# Side-chain replacements in a minibinder against a DUF2087 domain-containing protein

The starting design is a 69-residue minibinder whose two helices lie against a DUF2087 domain-containing protein, covering a helical surface and an adjoining proline-rich loop.

Target sequence: MDVEQNGAVAPDNAWKQVVASLADAGRLEVLARVVTEGPAEAVLSTDERRRLGPLLAAGVIVRDDGGFLRAAPERFAALLATAPTPRPTGPERFLVDGRLLRSPKRLRDRELVVRFLAAQVLPLEEPVTELTLTKRLAARAADPVSLRRAMVDAGLVHRTRDGAEYWRTVVTEFDDV

Starting binder sequence: MSEKELRRLYARVLGRGAVALIDVHVAAETYDPDDEENHERLYALYKKAEALLEEAEALFEEVQRRRRQ

The predicted pose of the binder on its target:
């Protein structure tokens, strides 16, 4: 079905409506006057009132009680909230809701994420079973078996020959020691 | 600061915040977390927009507070 059945501007188009409402010198002048003066609508000229419509429709200007006009900084804040929120620059940028859904493309980034997740799931010098470690990793990764193997291959996690116990002896930059 | 000066500052900060917001949305259309430079740029733009819009809201609230007095 199409987006228009929802009866409102789709979230991915809302910021474009704001830009379009401001793509006119006369409307920019009206916005500037509203921001700097906060006038009653009644004191606007006929031309200014004509230009007010698109600004109201975009939500850039709102009517307050008593017929006064104000700019709506909360509208811009709301539009920022609909942008993809960038994750922090560290390993967390590769996680979706705290989970690693696919391996980073660069080896350096894969190694970074492996160290980050190891510190989260396996305290230093705490032996756990393979099942326990895999369960912890499943909460944080779509492919917990591959991640467990990557931790062993990186030398972060050691295991007994029979796989009965796994433990970590290497401190990472993500440990709080 | 006079009310006129306060409103001028508010207009300037809000305008800068609106531009920063647009930059965030434009950058977000090509966002790739595997491209570290691309990610750092989006993050910096987002933090700039957030700070400017928070400042604009604070200035607006001060404008409204003075009107209620």
């Amino acid at each position: 079905m199409d987006v228009e059945q929802n009866g409102a501007v789709a979230p991915d188009n809302a910021w474009k409506q704001v830009v379009a409402s401001l793509a006119d010198a006369g409307r920019l002048e009206v916005l500037a006057r509203v921001v700097t003066e906060g006038p009653a609508e009644a004191v606007l000229s006929t031309d200014e009132r004509r230009r007010l419509g698109p600004l109201l429709a975009a939500g850039v200007i709102v009517r307050d009680d008593g017929g006064f006009l104000r700019a709506a900084p909360e509208r811009f804040a709301a539009l920022l909230a609909t942008a993809p929120t960038p994750r922090p620059t560290g390993p967390e940028r590769f996680l979706v809701d705290g989970r690693l859904l696919r391996s980073p493309k660069r080896l350096r980034d894969r190694e970074l994420v492996v160290r980050f997740l190891a510190a989260q799931v396996l305290p230093l010098e705490e032996p756990v079973t393979e099942l326990t470690l895999t369960k912890r990793l499943a909460a944080r990764a779509a492919d917990p078996v591959s991640l467990r193997r990557a931790m062993v291959d990186a030398g972060l996690v050691h295991r007994t020959r029979d796989g009965a116990e796994y433990w970590r002896t290497v401190v990472t930059e993500f440990d709080d020691v | 600061m006079s009310e006129k000066e306060l409103r001028r500052l508010y207009a300037r900060v809000l305008g800068r915040g609106a531009v920063a917001l647009i930059d965030v949305h434009v950058a977000a259309e090509t966002y790739d977390p595997d491209d570290e430079e691309n990610h750092e740029r989006l993050y910096a733009l987002y933090k700039k927009a957030e700070a400017l819009l928070e400042e604009a809201e604070a200035l607006f609230e001060e404008v409204q507070r003075r009107r209620r007095q």

At the center, binder L14, A18, L21, V24, A49 and L53 cover a hydrophobic patch around target F76 and L80. To one side, binder R7 and Y10 meet target V35. To the other, the beginning of the second helix follows the target loop around P86.

All structures and binding effects described here are computed, and none is measured. Each trial is compared with the baseline, the best design up to that point.

## Trial 1: H39D/E57M

In the second helix, binder H39 hydrogen-bonds to the backbone of target R87 and P88, while binder E57 touches target P73. The pair is predicted to be tolerated, and the baseline stays. D39 trades the loop contacts for a salt bridge with target R93, and M57 still touches the proline, so gains and losses may cancel.

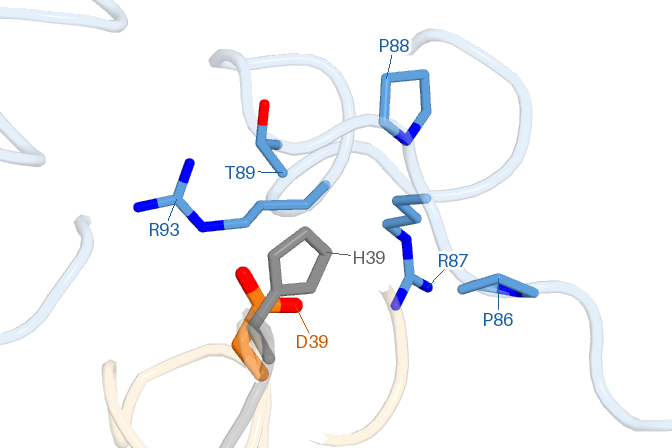
H39D near target P86 to T89 and R93, with the old side chain gray, the new one orange and target residues blue. Only one of the repeated predictions is pictured each time, with dashes for its possible hydrogen bonds; some don't hold up in repeat predictions, and the text doesn't count them.

## Trial 2: V26E

Binder V26, in the first helix, rests against target W15. Glutamate here is disfavored by the calculation and is dropped. The model cannot place this variant reliably, but a charged group plausibly makes a poor neighbor for the largely nonpolar indole ring.

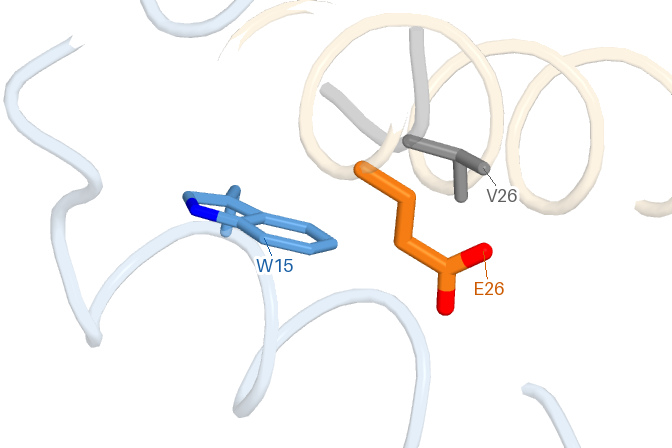
V26E beside target W15.

## Trial 3: L53M

Binder L53 reaches from the second helix to target F76 and L80. The methionine variant is a poorer predicted binder, so leucine stays. Its position on the target is uncertain, leaving only the suggestion that branched leucine fits this patch better than a more flexible chain.

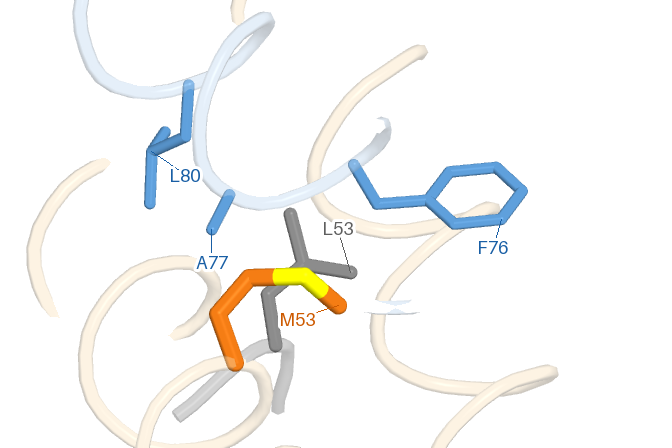
L53M with target F76, A77 and L80.

## Trial 4: L42Y

Binder L42, in the second helix, touches target P86. Tyrosine is predicted to improve binding greatly, and L42Y enters the baseline. Y42 lies against both target P84 and P86 and hydrogen-bonds to the P84 backbone, while binder Y31 also gains loop contacts. Aromatic rings stack well on proline, and the hydroxyl probably fixes that arrangement in place.

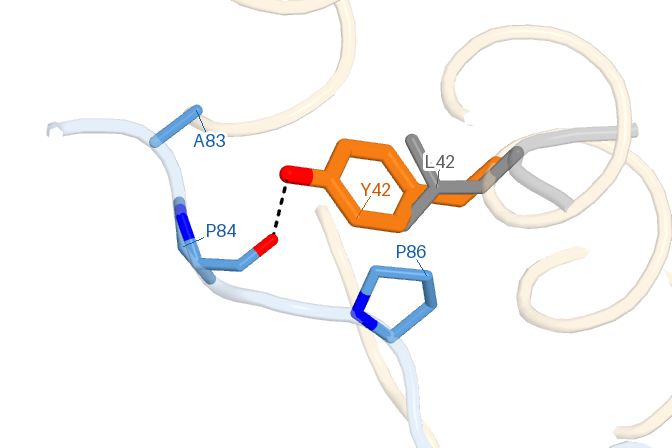
L42Y with target A83, P84 and P86.

## Trial 5: A56L

Binder A56, in the second helix, has no lasting contact with the target. The replacement is predicted to be damaging and is not kept. Leucine finds no steady partner either, and binder L14 and L21 lose target P73 and L79, respectively. The extra bulk may disturb how the helices sit.

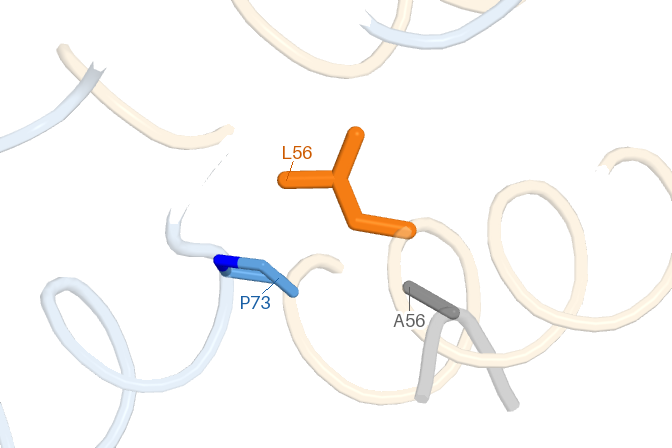
A56L near target P73.

## Trial 6: E36Y/F60Y

Binder E36 touches target R93 and forms salt bridges with target R106 and R108, close to the target's acidic D109. Far along the same helix, binder F60 meets target R70 and P73. Predicted binding is essentially unchanged, and neither replacement is retained. Y36 keeps only the R93 contact, while Y60 hydrogen-bonds to R70 and leaves P73. The new bond and reduced repulsion may offset the lost salt bridges.

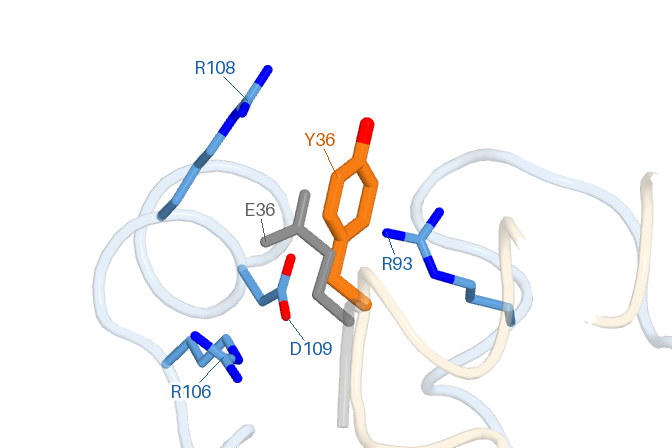
E36Y among target R93, R106, R108 and D109.

## Trial 7: Y42Q

Binder Y42 spans target P84 and P86 and bonds to the P84 backbone. With glutamine, the design is far less likely to bind, by the model, so tyrosine remains. Q42 only grazes target P86 and R87, the binder shifts, and its L21 loses target F76. A flexible amide apparently cannot stand in for a broad ring with a well-placed hydroxyl.

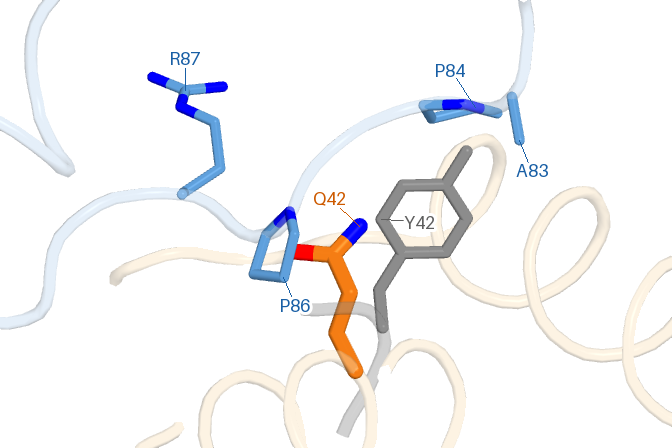
Y42Q with target A83, P84, P86 and R87.

## Trial 8: Y42W

Tryptophan now replaces binder Y42 against the same two target prolines. The calculation strongly disfavors it, and the baseline holds. W42 touches target P84, T85 and P86 but lacks the backbone hydrogen bond, and binder Y31 loses its loop contacts. An aromatic surface alone therefore seems insufficient.

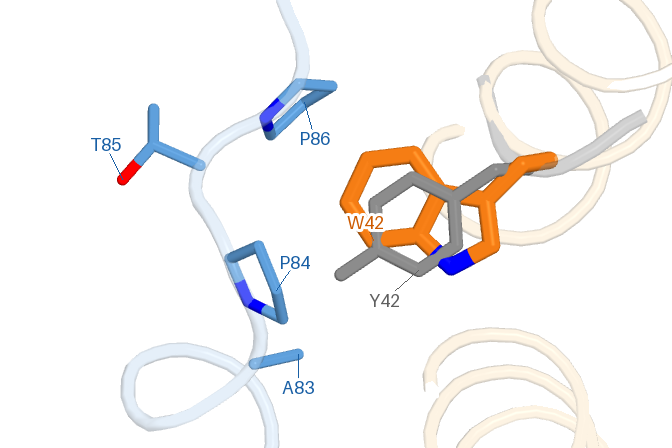
Y42W beside target A83 to P86.

## Trial 9: R7Y

Binder R7, early in the first helix, hydrogen-bonds to the backbone of target V35 and lies along target T36 and E37. Tyrosine is predicted to impair binding and is set aside. It preserves both packing contacts but gives up the hydrogen bond, a likely source of the penalty.

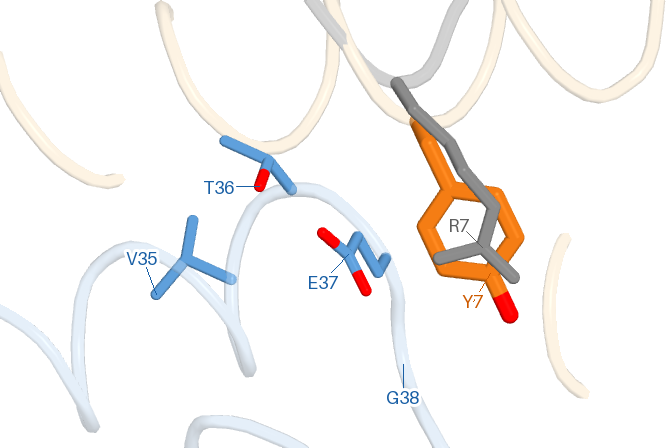
R7Y beside target V35 to G38.

## Trial 10: Y46W/A56M

Binder Y46, midway along the second helix, contacts target L80, T85 and P86, whereas binder A56 has no steady partner. Together the replacements give a poorer predicted binder, and both are dropped. W46 adds target A83 and M56 reaches target F76, but binder L14 loses target P73, as it does with A56L. Crowding at position 56 is possible, though the two effects cannot be separated.

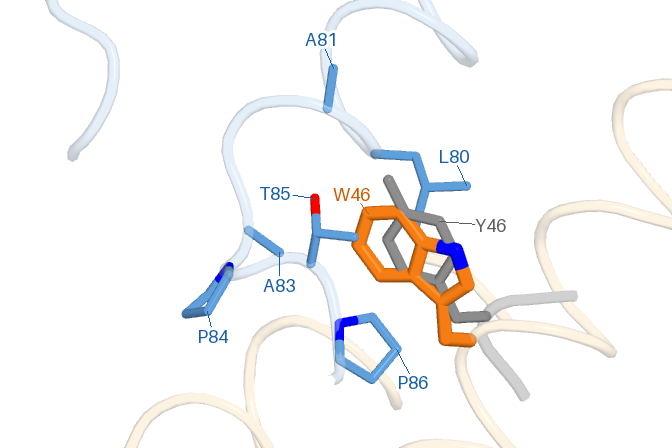
Y46W with target L80, A83, T85 and P86.

## Trial 11: L21Y

Binder L21 projects from the first helix onto target F76, L79 and L80. Tyrosine is disfavored by the calculation and is not adopted. It keeps those contacts, adds target W15 and hydrogen-bonds to that residue's backbone. Burying a hydroxyl in such nonpolar surroundings may cost more than the bond returns.

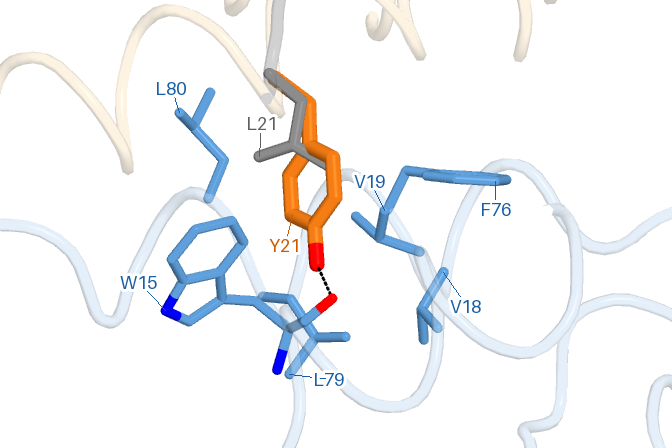
L21Y among target W15, V18, V19, F76, L79 and L80.

## Trial 12: L21F

Phenylalanine takes the place of binder L21 against target F76, L79 and L80. This replacement is predicted to be advantageous and joins L42Y in the baseline. F21 retains all three partners and also reaches target W15. Since it differs from tyrosine only by the hydroxyl, the site appears to suit a ring without a polar tip.

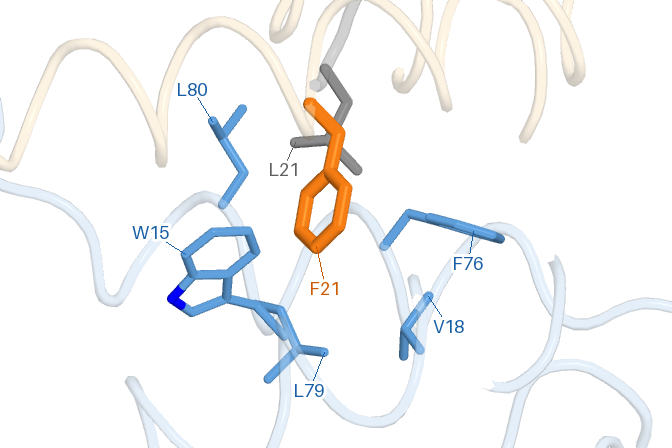
L21F among target W15, V18, F76, L79 and L80.

## Trial 13: Y10R

Binder Y10, in the first helix, leans on target V35. By the model, the arginine variant is less likely to bind, so Y10 stays. R10 hydrogen-bonds to the V35 backbone, while binder R7 moves its own bond to target T36. The likely cost is the lost ring contact with the valine.

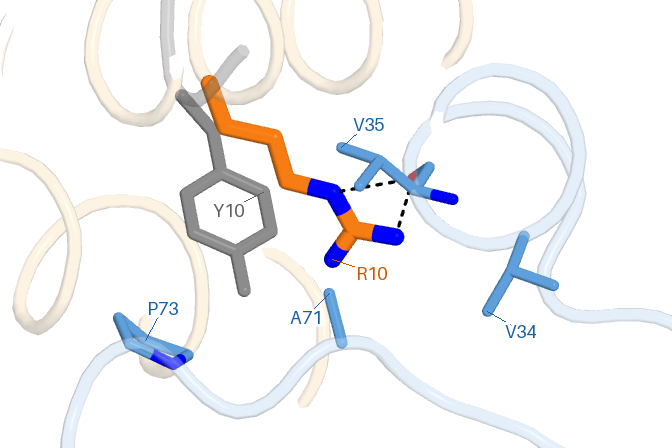
Y10R with target V34, V35, A71 and P73.

## Trial 14: Y42W

With F21 now in the baseline, tryptophan again replaces binder Y42, which still engages target P84 and P86. The change is predicted to be severely damaging and is rejected. W42 once more covers target P84 to P86 without the backbone hydrogen bond, strengthening the inference that tyrosine's hydroxyl matters here.

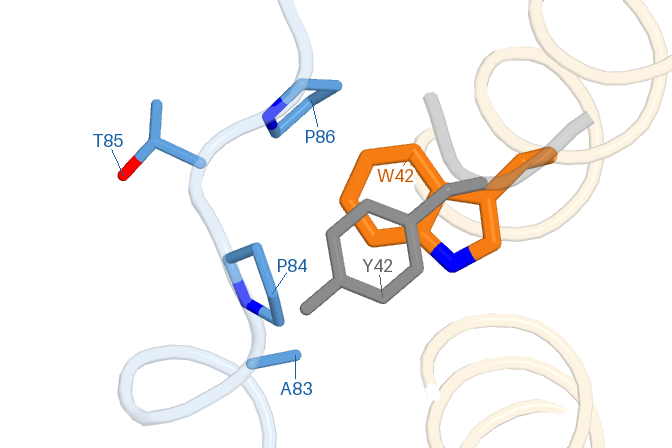
Y42W with target A83, P84, T85 and P86.

## Trial 15: Q69R

Q69, the binder's C-terminal residue, makes no persistent target contact. Arginine is predicted to be tolerated without benefit, leaving the baseline as it is. R69 also stays free of the target, which probably explains the indifference.

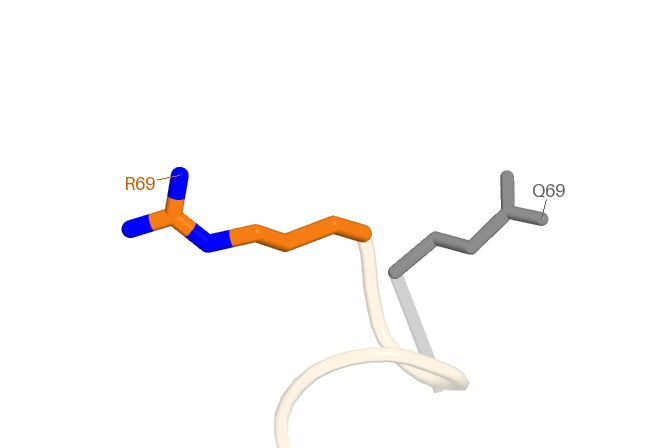
Q69R, with no target residue near enough to draw.

## Trial 16: E40M/F60D

In the second helix, binder E40 just brushes target T89, and binder F60 rests on target R70 and P73. The pair is favored by the calculation and is carried forward. M40 settles against T89, while D60 keeps the proline contact and forms a salt bridge with R70, despite the nearby negative charge of target E74. Better packing, charge pairing or both could be responsible, as neither replacement is tested alone.

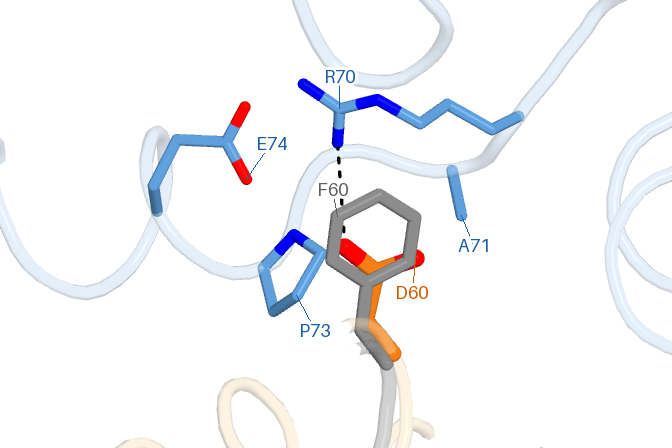
F60D with target R70, A71, P73 and E74.

## The final design and its interface

The best design overall carries L21F/E40M/L42Y/F60D. It is a far better predicted binder than the starting design, and its interface is modelled with confidence.

Final binder sequence: MSEKELRRLYARVLGRGAVAFIDVHVAAETYDPDDEENHMRYYALYKKAEALLEEAEALDEEVQRRRRQ

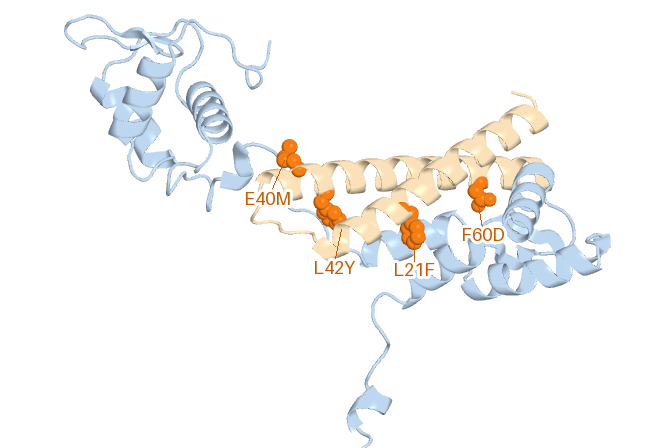
The whole final complex, with the target pale blue, the binder pale orange and side chains that differ from the start as orange spheres.

The predictions favor a nonpolar center over target W15, F76, L79 and L80, with phenylalanine at binder position 21 and leucine at 53. Their strongest preference is for tyrosine at binder position 42, where it both covers the target's loop prolines and bonds to the backbone. At target V35, they favor keeping binder R7 for its hydrogen bond and Y10 for its ring. Binder M40 and D60, facing target T89 and R70, are favored as a pair.

On the binder, the calculations argue against glutamine or tryptophan at 42, a hydroxyl on the ring at 21, glutamate at 26, methionine at 53 and probably added bulk at 56. Extra contacts alone do not ensure better predicted binding: the favored side chains match both the shape and the polarity of the surface they meet.